# Editing an antibody Fv against a GST N-terminal domain protein

The starting design is an antibody Fv that sits across a helix and the neighboring loops and strands of its target, a GST N-terminal domain-containing protein from a Chloroflexota bacterium. All structures and effects here come from a prediction model, and none has been confirmed by experiment.

Target: MALIMYSIPGCGTCARAKREMIAEEIDFEERNININEQWYQEAIKLAVTVPIFIHEDDRVEIGWRGDSGCLFQ

Starting design: VH: QVQLVQSGAEVKKPGSSVKVSCKASGGTLRTYIIGWVRQAPGQGLEWVGSVLAILGTTNYARKFQGRVTITADKSSNIAYMELTSLRFEDTAVYYCARAFPNTDSDYISASYAIMTVWGQGTTVTVSS VL: QSALTQPPSASGSPGQSVTISCTGTYNDVDFINSVSWYQQHAGKVPKLMIFEVSYRRSGVPDRFSGSKSGNTASLTVSGLQAEDEADYYCSSYDSSLDENVFGGGTKLTVL

Folding the sequences together gives this model.
Amino acid sequence: MALIMYSIPGCGTCARAKREMIAEEIDFEERNININEQWYQEAIKLAVTVPIFIHEDDRVEIGWRGDSGCLFQ
Amino acid sequence: QVQLVQSGAEVKKPGSSVKVSCKASGGTLRTYIIGWVRQAPGQGLEWVGSVLAILGTTNYARKFQGRVTITADKSSNIAYMELTSLRFEDTAVYYCARAFPNTDSDYISASYAIMTVWGQGTTVTVSS
Amino acid sequence: QSALTQPPSASGSPGQSVTISCTGTYNDVDFINSVSWYQQHAGKVPKLMIFEVSYRRSGVPDRFSGSKSGNTASLTVSGLQAEDEADYYCSSYDSSLDENVFGGGTKLTVL
């Protein structure tokens, strides 16, 4: 399973994570929780902020490189 | 690593149609934009159109509107571009590319594309 | 007749710097802020080098840089090397037409 990132539009931490991952050639699947109810329901089970990452080994990471992210609930 | 593999070269007569496939392996198309870009011999890159696979929404360059149909089959991980009423000037290499959508807006456009992965290209020759 | 205008050619000697411009036909900050740069060697597929003006992909040498001023984005190649000889395309999102747009391309020759 590839790296998964749950995100919302307008979150600066999500935007920074995406730009840095694209620049670093890290492949990932972005899940914009504003356009898909199932992704929103998955995200609320994991955290109260975005971005939320699910790594290939199923490890959950919340936030990005020291930034705690944006509330979405 | 995600790879995009396109269907083989086509030789077509004027007035006919072509349908090019683009299959992803090592990654998904589902959450991405799949763009189609062509390049006529000795010419530059030209955007044909795109699909945002999860929503099925499409955008086409105005010059192709009415002649092009772009689709994505999320279950098979294959995107398609069909171009009808072929003309001699449609002779080109047709590339598919997987692209990230815009992060900064709730507006979701299939035309916003950062094309990070490209297929090998499909040569379409329109000849009598 | 692209909405993005590039010079058709550029050249420099090894070790020099070359700048390739990409000018929008209208003043739109969002149009220029979305500019990407693609490199295409002869007979090869295009490769994304820089996106959103100045963000460089990790596999791209740091002698490639992007910038903007007004309605013009620029790709600068410093310390020019023979392998930099290629065609370079800018691309952006035109929100008024809801279309993706490529510039006409610039053939970079290393003398």

Numbering runs sequentially along each chain. Binder residues are marked VH or VL.

VL F51, E52 and Y55 gather around target R19 on the helix, while VL R57, S58 and G59 hydrogen-bond along target I22 to E25. VH F100 rests against target I22 and F28, and VH R98 and R30 form salt bridges with target D27 and E29. VH T31 and I54 meet target W39. Each mutant is compared with the baseline, the best design so far.

## VH T to S at position 31 and F to L at position 100

Computed binding is about unchanged. In CDR-H1, VH S31 trades contact with target E29 and W39 for a hydrogen bond to the target E30 backbone. In CDR-H3, VH L100 still covers target I22 and F28, suggesting that an aliphatic side chain can serve there.

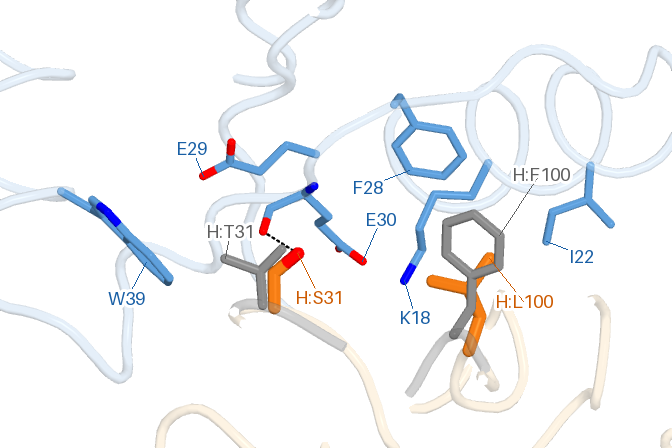
VH F to L at position 100 and T to S at position 31 near target I22, F28, E29 and W39, with old side chains gray, new ones orange and target residues blue. In every panel, a dashed line is a polar contact in that particular model; the text goes by what most predictions agree on, which may be fewer bonds.

## VL Y to N at position 55 and S to W at position 58

This CDR-L2 mutant is predicted to bind more weakly. VL N55 still meets target R19, but the salt bridges to R19 from VH D104 and VL E52 disappear. VL W58 lacks serine's hydroxyl, and both it and VL G59 lose their hydrogen bonds to target E25. Either edit could be responsible.

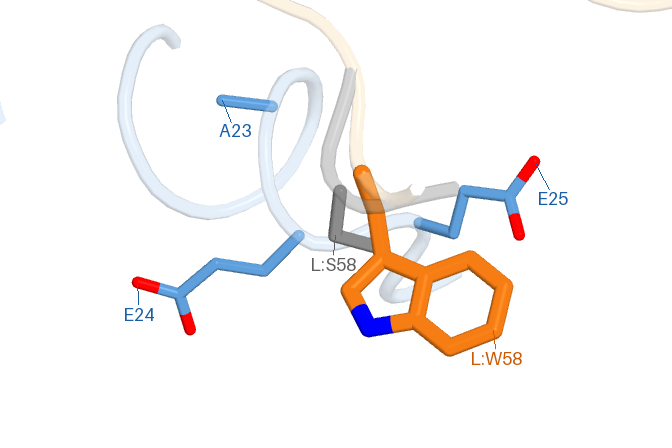
VL S to W at position 58, with target A23, E24 and E25.

## VH R to K at position 98 and VL S to A at position 58

Computed binding goes down. VH K98, in CDR-H3, preserves the salt bridge to target D27, but VL positions 58 and 59 again stop hydrogen-bonding to target E25. VH Y32 and D104 also lose their links to target F28 and R19, so the loss cannot be pinned on one site.

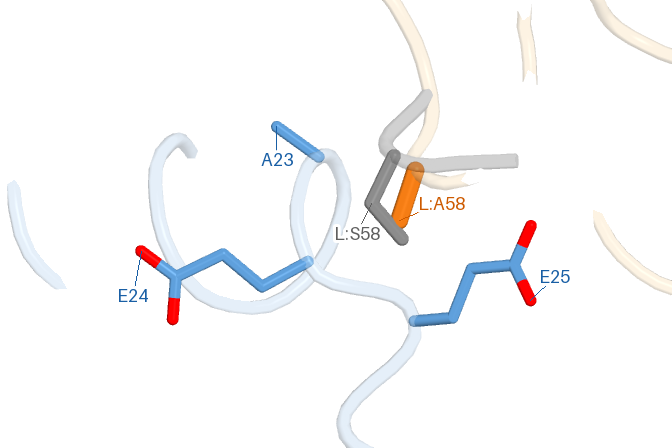
VL S to A at position 58, with target A23, E24 and E25.

## VH N to R at position 102 and VL E to Y at position 52

The pair leaves predicted binding about level. In CDR-H3, VH N102 only grazes target K18, and arginine finds no lasting partner. In CDR-L2, VL Y52 lies against target R19 in place of a salt bridge, so packing may substitute for charge pairing.

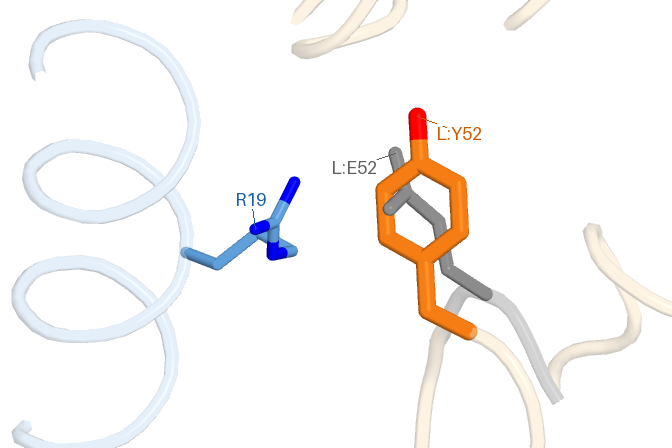
VL E to Y at position 52, with target R19.

## VH L to F at position 55

The model finds this mutant about as likely to bind as the baseline. The larger CDR-H2 side chain reaches target I35, which leucine does not consistently touch, but the added hydrophobic contact brings no clear benefit.

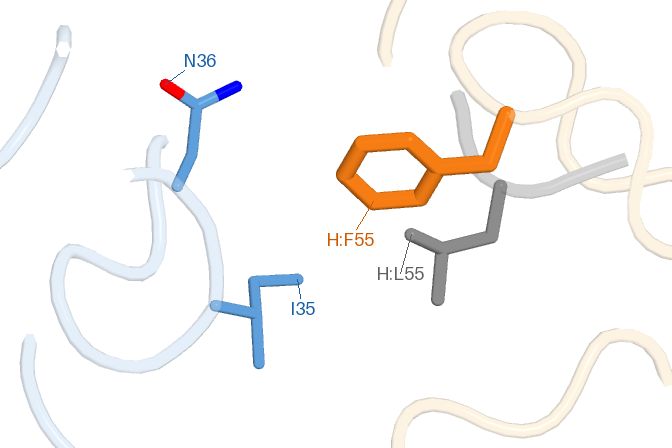
VH L to F at position 55, with target I35 and N36.

## VH I to L at position 54 and VL F to S at position 51

Together these edits are predicted to destabilize the complex severely, and the model cannot place the binder reliably. In the baseline, VH I54 in CDR-H2 touches target W39, and the framework residue VL F51 covers target R19, I22 and A23. Removing that broad ring is the more drastic change and the likelier cause, though it is not tested alone.

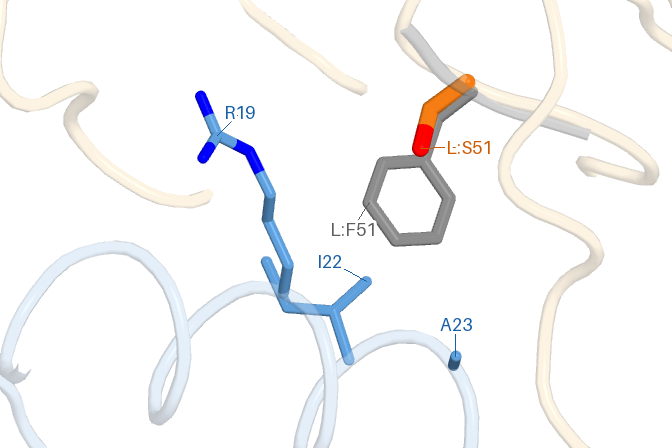
VL F to S at position 51, with the mutant laid onto the earlier pose beside target R19, I22 and A23.

## VH I to P at position 108

Computed binding holds roughly steady. Proline gives up this CDR-H3 position's contact with target I35, while VH D104 and D106 let go of target R19 and P9. These contacts appear dispensable.

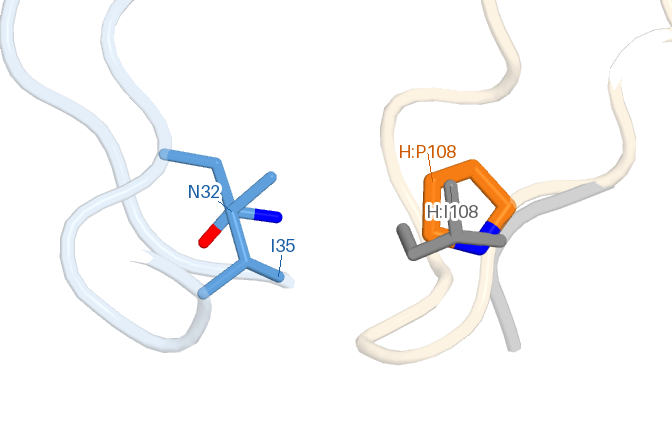
VH I to P at position 108, with target N32 and I35.

## VL R to H at position 56

This edit has little predicted effect on binding. Both side chains merely brush target A23, so this CDR-L2 position probably contributes little.

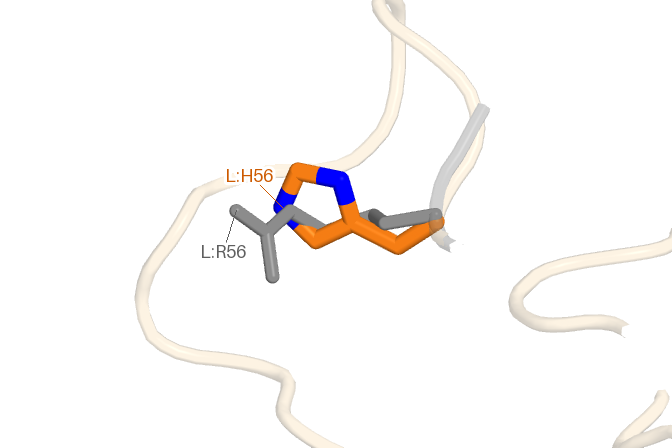
VL R to H at position 56, with no target residue close enough to draw.

## VH D to G at position 104

The mutant is predicted to bind about as tightly as the baseline. Glycine removes a CDR-H3 salt bridge to target R19 and only skims target G10 and A15. The bridge may matter little because VL residues also engage R19.

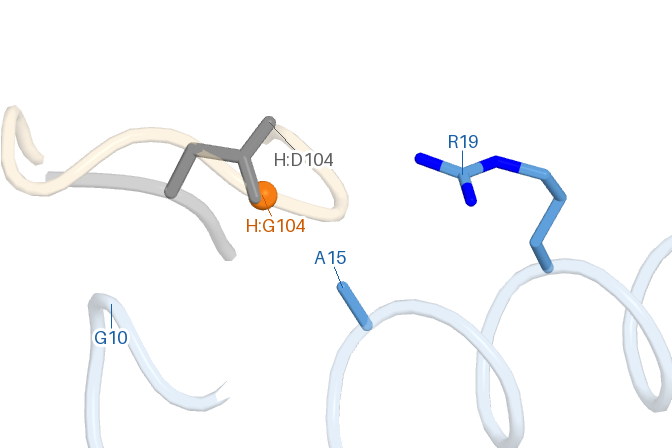
VH D to G at position 104, with target G10, A15 and R19.

## VH Y to H at position 32

Computed binding goes up, and this mutant becomes the baseline. The smaller CDR-H1 ring keeps tyrosine's hydrogen bond to the target F28 backbone, while contact with target I35 passes from VH I108 to VH L55. The edit stands alone and earns the credit, but the contacts do not explain the gain.

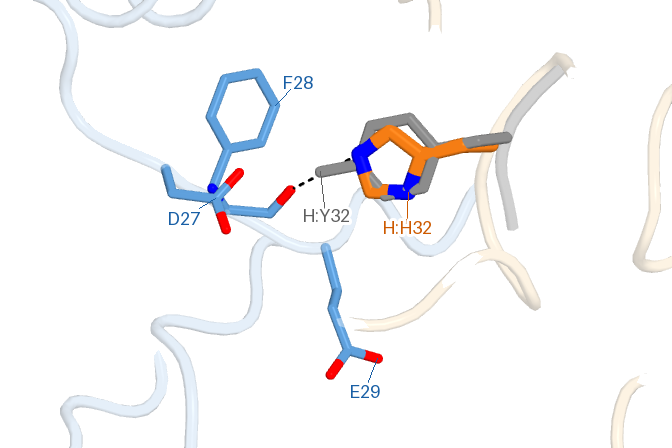
VH Y to H at position 32, with target D27, F28 and E29.

## VH S to T at position 105

Predicted binding stays much the same. Either residue makes only glancing contact with target P9. Nearby in CDR-H3, VH T103 shifts from target K18 and R19 toward E30, and the VH P101 backbone hydrogen-bonds to target K18, with no clear net benefit.

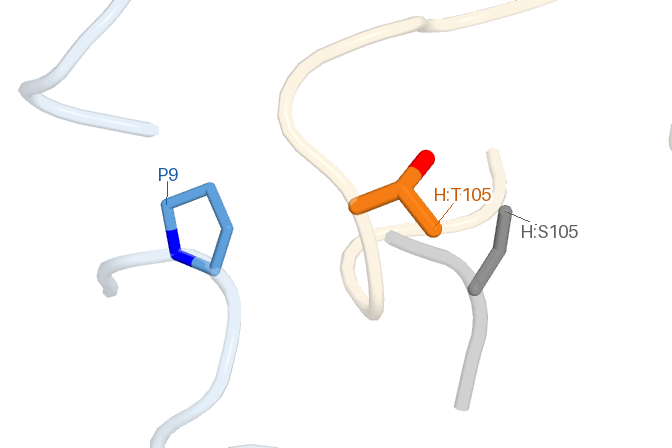
VH S to T at position 105 near target P9, with the old binder laid onto the new pose.

## VL Y to D at position 55 and R to G at position 57

This CDR-L2 mutant is far less likely to bind, by the model, which finds no dependable placement for it. The edits remove the VL Y55 ring from target R19 and the VL R57 side chain from beside target I22 and E25. Stripping both supports from the helix and adjoining loop plausibly undoes the fit.

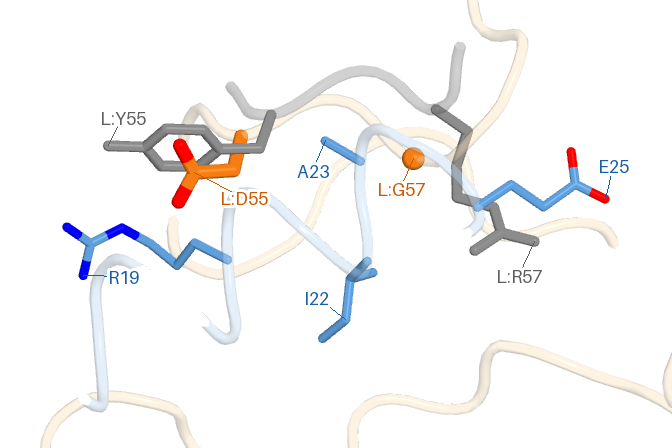
VL R to G at position 57 and Y to D at position 55, with target R19, I22, A23 and E25.

## VH H to Y at position 32 and VL S to G at position 58

These edits are predicted to diminish binding. VH Y32 hydrogen-bonds to target D27 as well as F28, but restoring it undoes an earlier gain. VL G58 keeps its backbone bond to target A23 yet loses target E24 and E25, and VL G59 releases E25 too. Both edits may contribute.

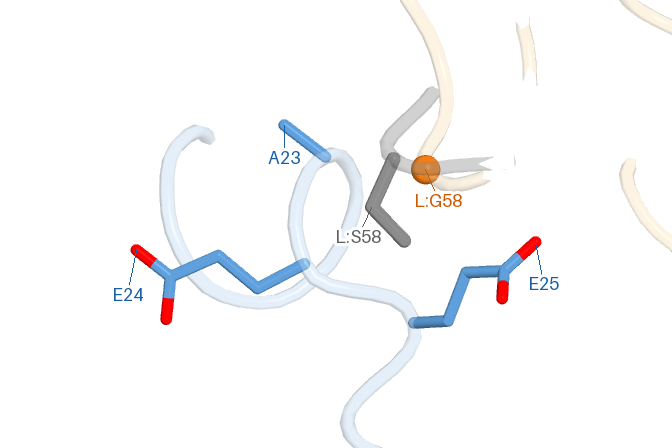
VL S to G at position 58, with target A23, E24 and E25.

## VH I to Y at position 54 and D to F at position 106

The mutant is predicted to bind more tightly and becomes the baseline. VH Y54 keeps contact with target W39 and extends to N36. In CDR-H3, VH F106 settles against target P9, which aspartate only grazes, and VH R30 regains its salt bridge to target E29. Aromatic rings suit tryptophan and proline surfaces, so either edit could be helping.

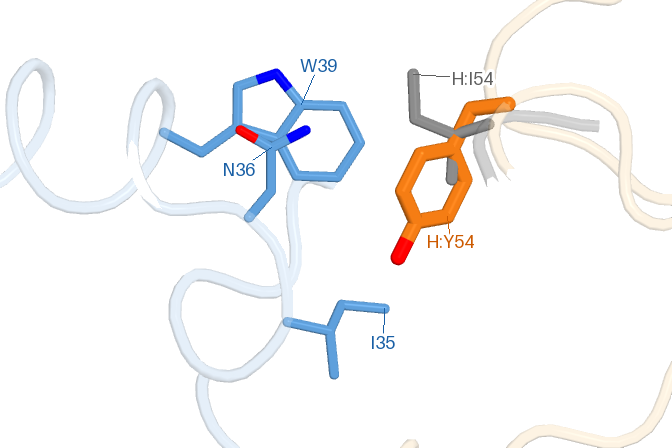
VH I to Y at position 54, with target I35, N36 and W39.

## VH F to A at position 100 and D to F at position 104

Computed binding goes down sharply. VH A100 still touches target I22 but no longer reaches F28, and VH F104 loses the hydrogen bond that aspartate now makes to the target G10 backbone. VH T103 and I114 also lose contacts with the helix. Since leucine is tolerated at position 100, alanine may simply be too small, although the bulky VH F104 could share the blame.

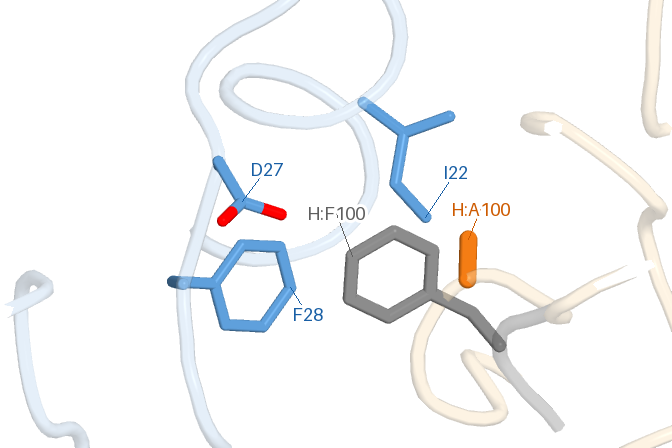
VH F to A at position 100, with target I22, D27 and F28.

## VH T to I at position 116 and VL Y to N at position 55

This mutant is predicted to bind far more weakly. In CDR-H3, VH I116 moves against target I22 as VH I114 loses that contact. VL N55 retains only a faint touch on target R19. Every mutant lacking VL Y55 fares worse, which suggests the ring matters, though each carries another edit.

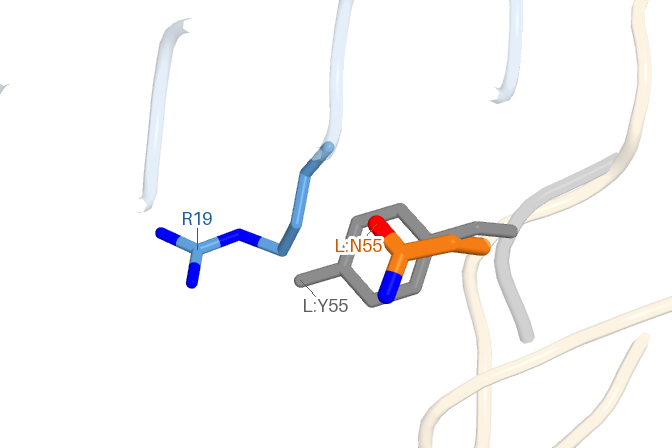
VL Y to N at position 55, with target R19.

## VH F to Y at position 100 and Y to K at position 112

These CDR-H3 edits are predicted to stabilize the complex, and both are kept. VH Y100 preserves the ring's contact with target I22 and F28 while adding hydrogen bonds to target D27 and the F28 backbone. Neither residue at VH position 112 touches the target consistently. The new hydroxyl is the more evident explanation, but an indirect effect of lysine remains possible.

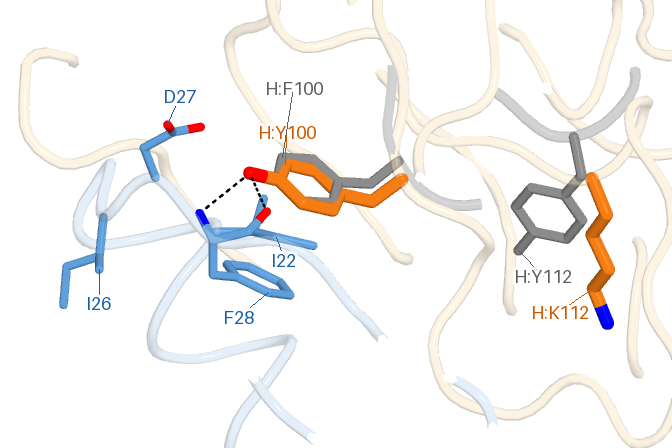
VH F to Y at position 100 and Y to K at position 112, with target I22, I26, D27 and F28.

## The final design

That last mutant is the best overall, with a confidently modelled interface and predicted binding far above the start. Its retained edits are all in VH: Y to H at position 32, I to Y at position 54, F to Y at position 100, D to F at position 106 and Y to K at position 112.

Final design: VH: QVQLVQSGAEVKKPGSSVKVSCKASGGTLRTHIIGWVRQAPGQGLEWVGSVLAYLGTTNYARKFQGRVTITADKSSNIAYMELTSLRFEDTAVYYCARAYPNTDSFYISASKAIMTVWGQGTTVTVSS VL: QSALTQPPSASGSPGQSVTISCTGTYNDVDFINSVSWYQQHAGKVPKLMIFEVSYRRSGVPDRFSGSKSGNTASLTVSGLQAEDEADYYCSSYDSSLDENVFGGGTKLTVL

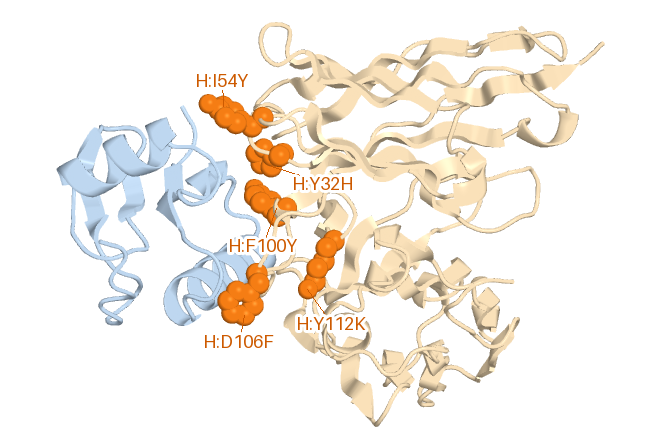
The whole final complex, with the target pale blue, the binder pale orange and side chains that differ from the start as orange spheres.

## What this target wants

The predictions favor a large hydrophobic side chain at VH position 100 over target I22 and F28, with tyrosine also satisfying nearby polar groups. They prefer histidine to tyrosine at VH position 32. The best design also places VH Y54 against target N36 and W39 and VH F106 by the target P9–G10 loop, and keeps VH R98 and R30 opposite target D27 and E29.

On VL, the predictions favor keeping aromatic F51 and Y55 against the helix around target R19, and R57 and the small hydroxyl-bearing S58 beside target E25. They argue against shrinking those rings, removing the VL R57 side chain, replacing VL S58 or cutting VH position 100 to alanine, although all this evidence comes from paired edits. Individual salt bridges to target R19 appear replaceable, and extra bulk against target I35 brings no clear predicted gain.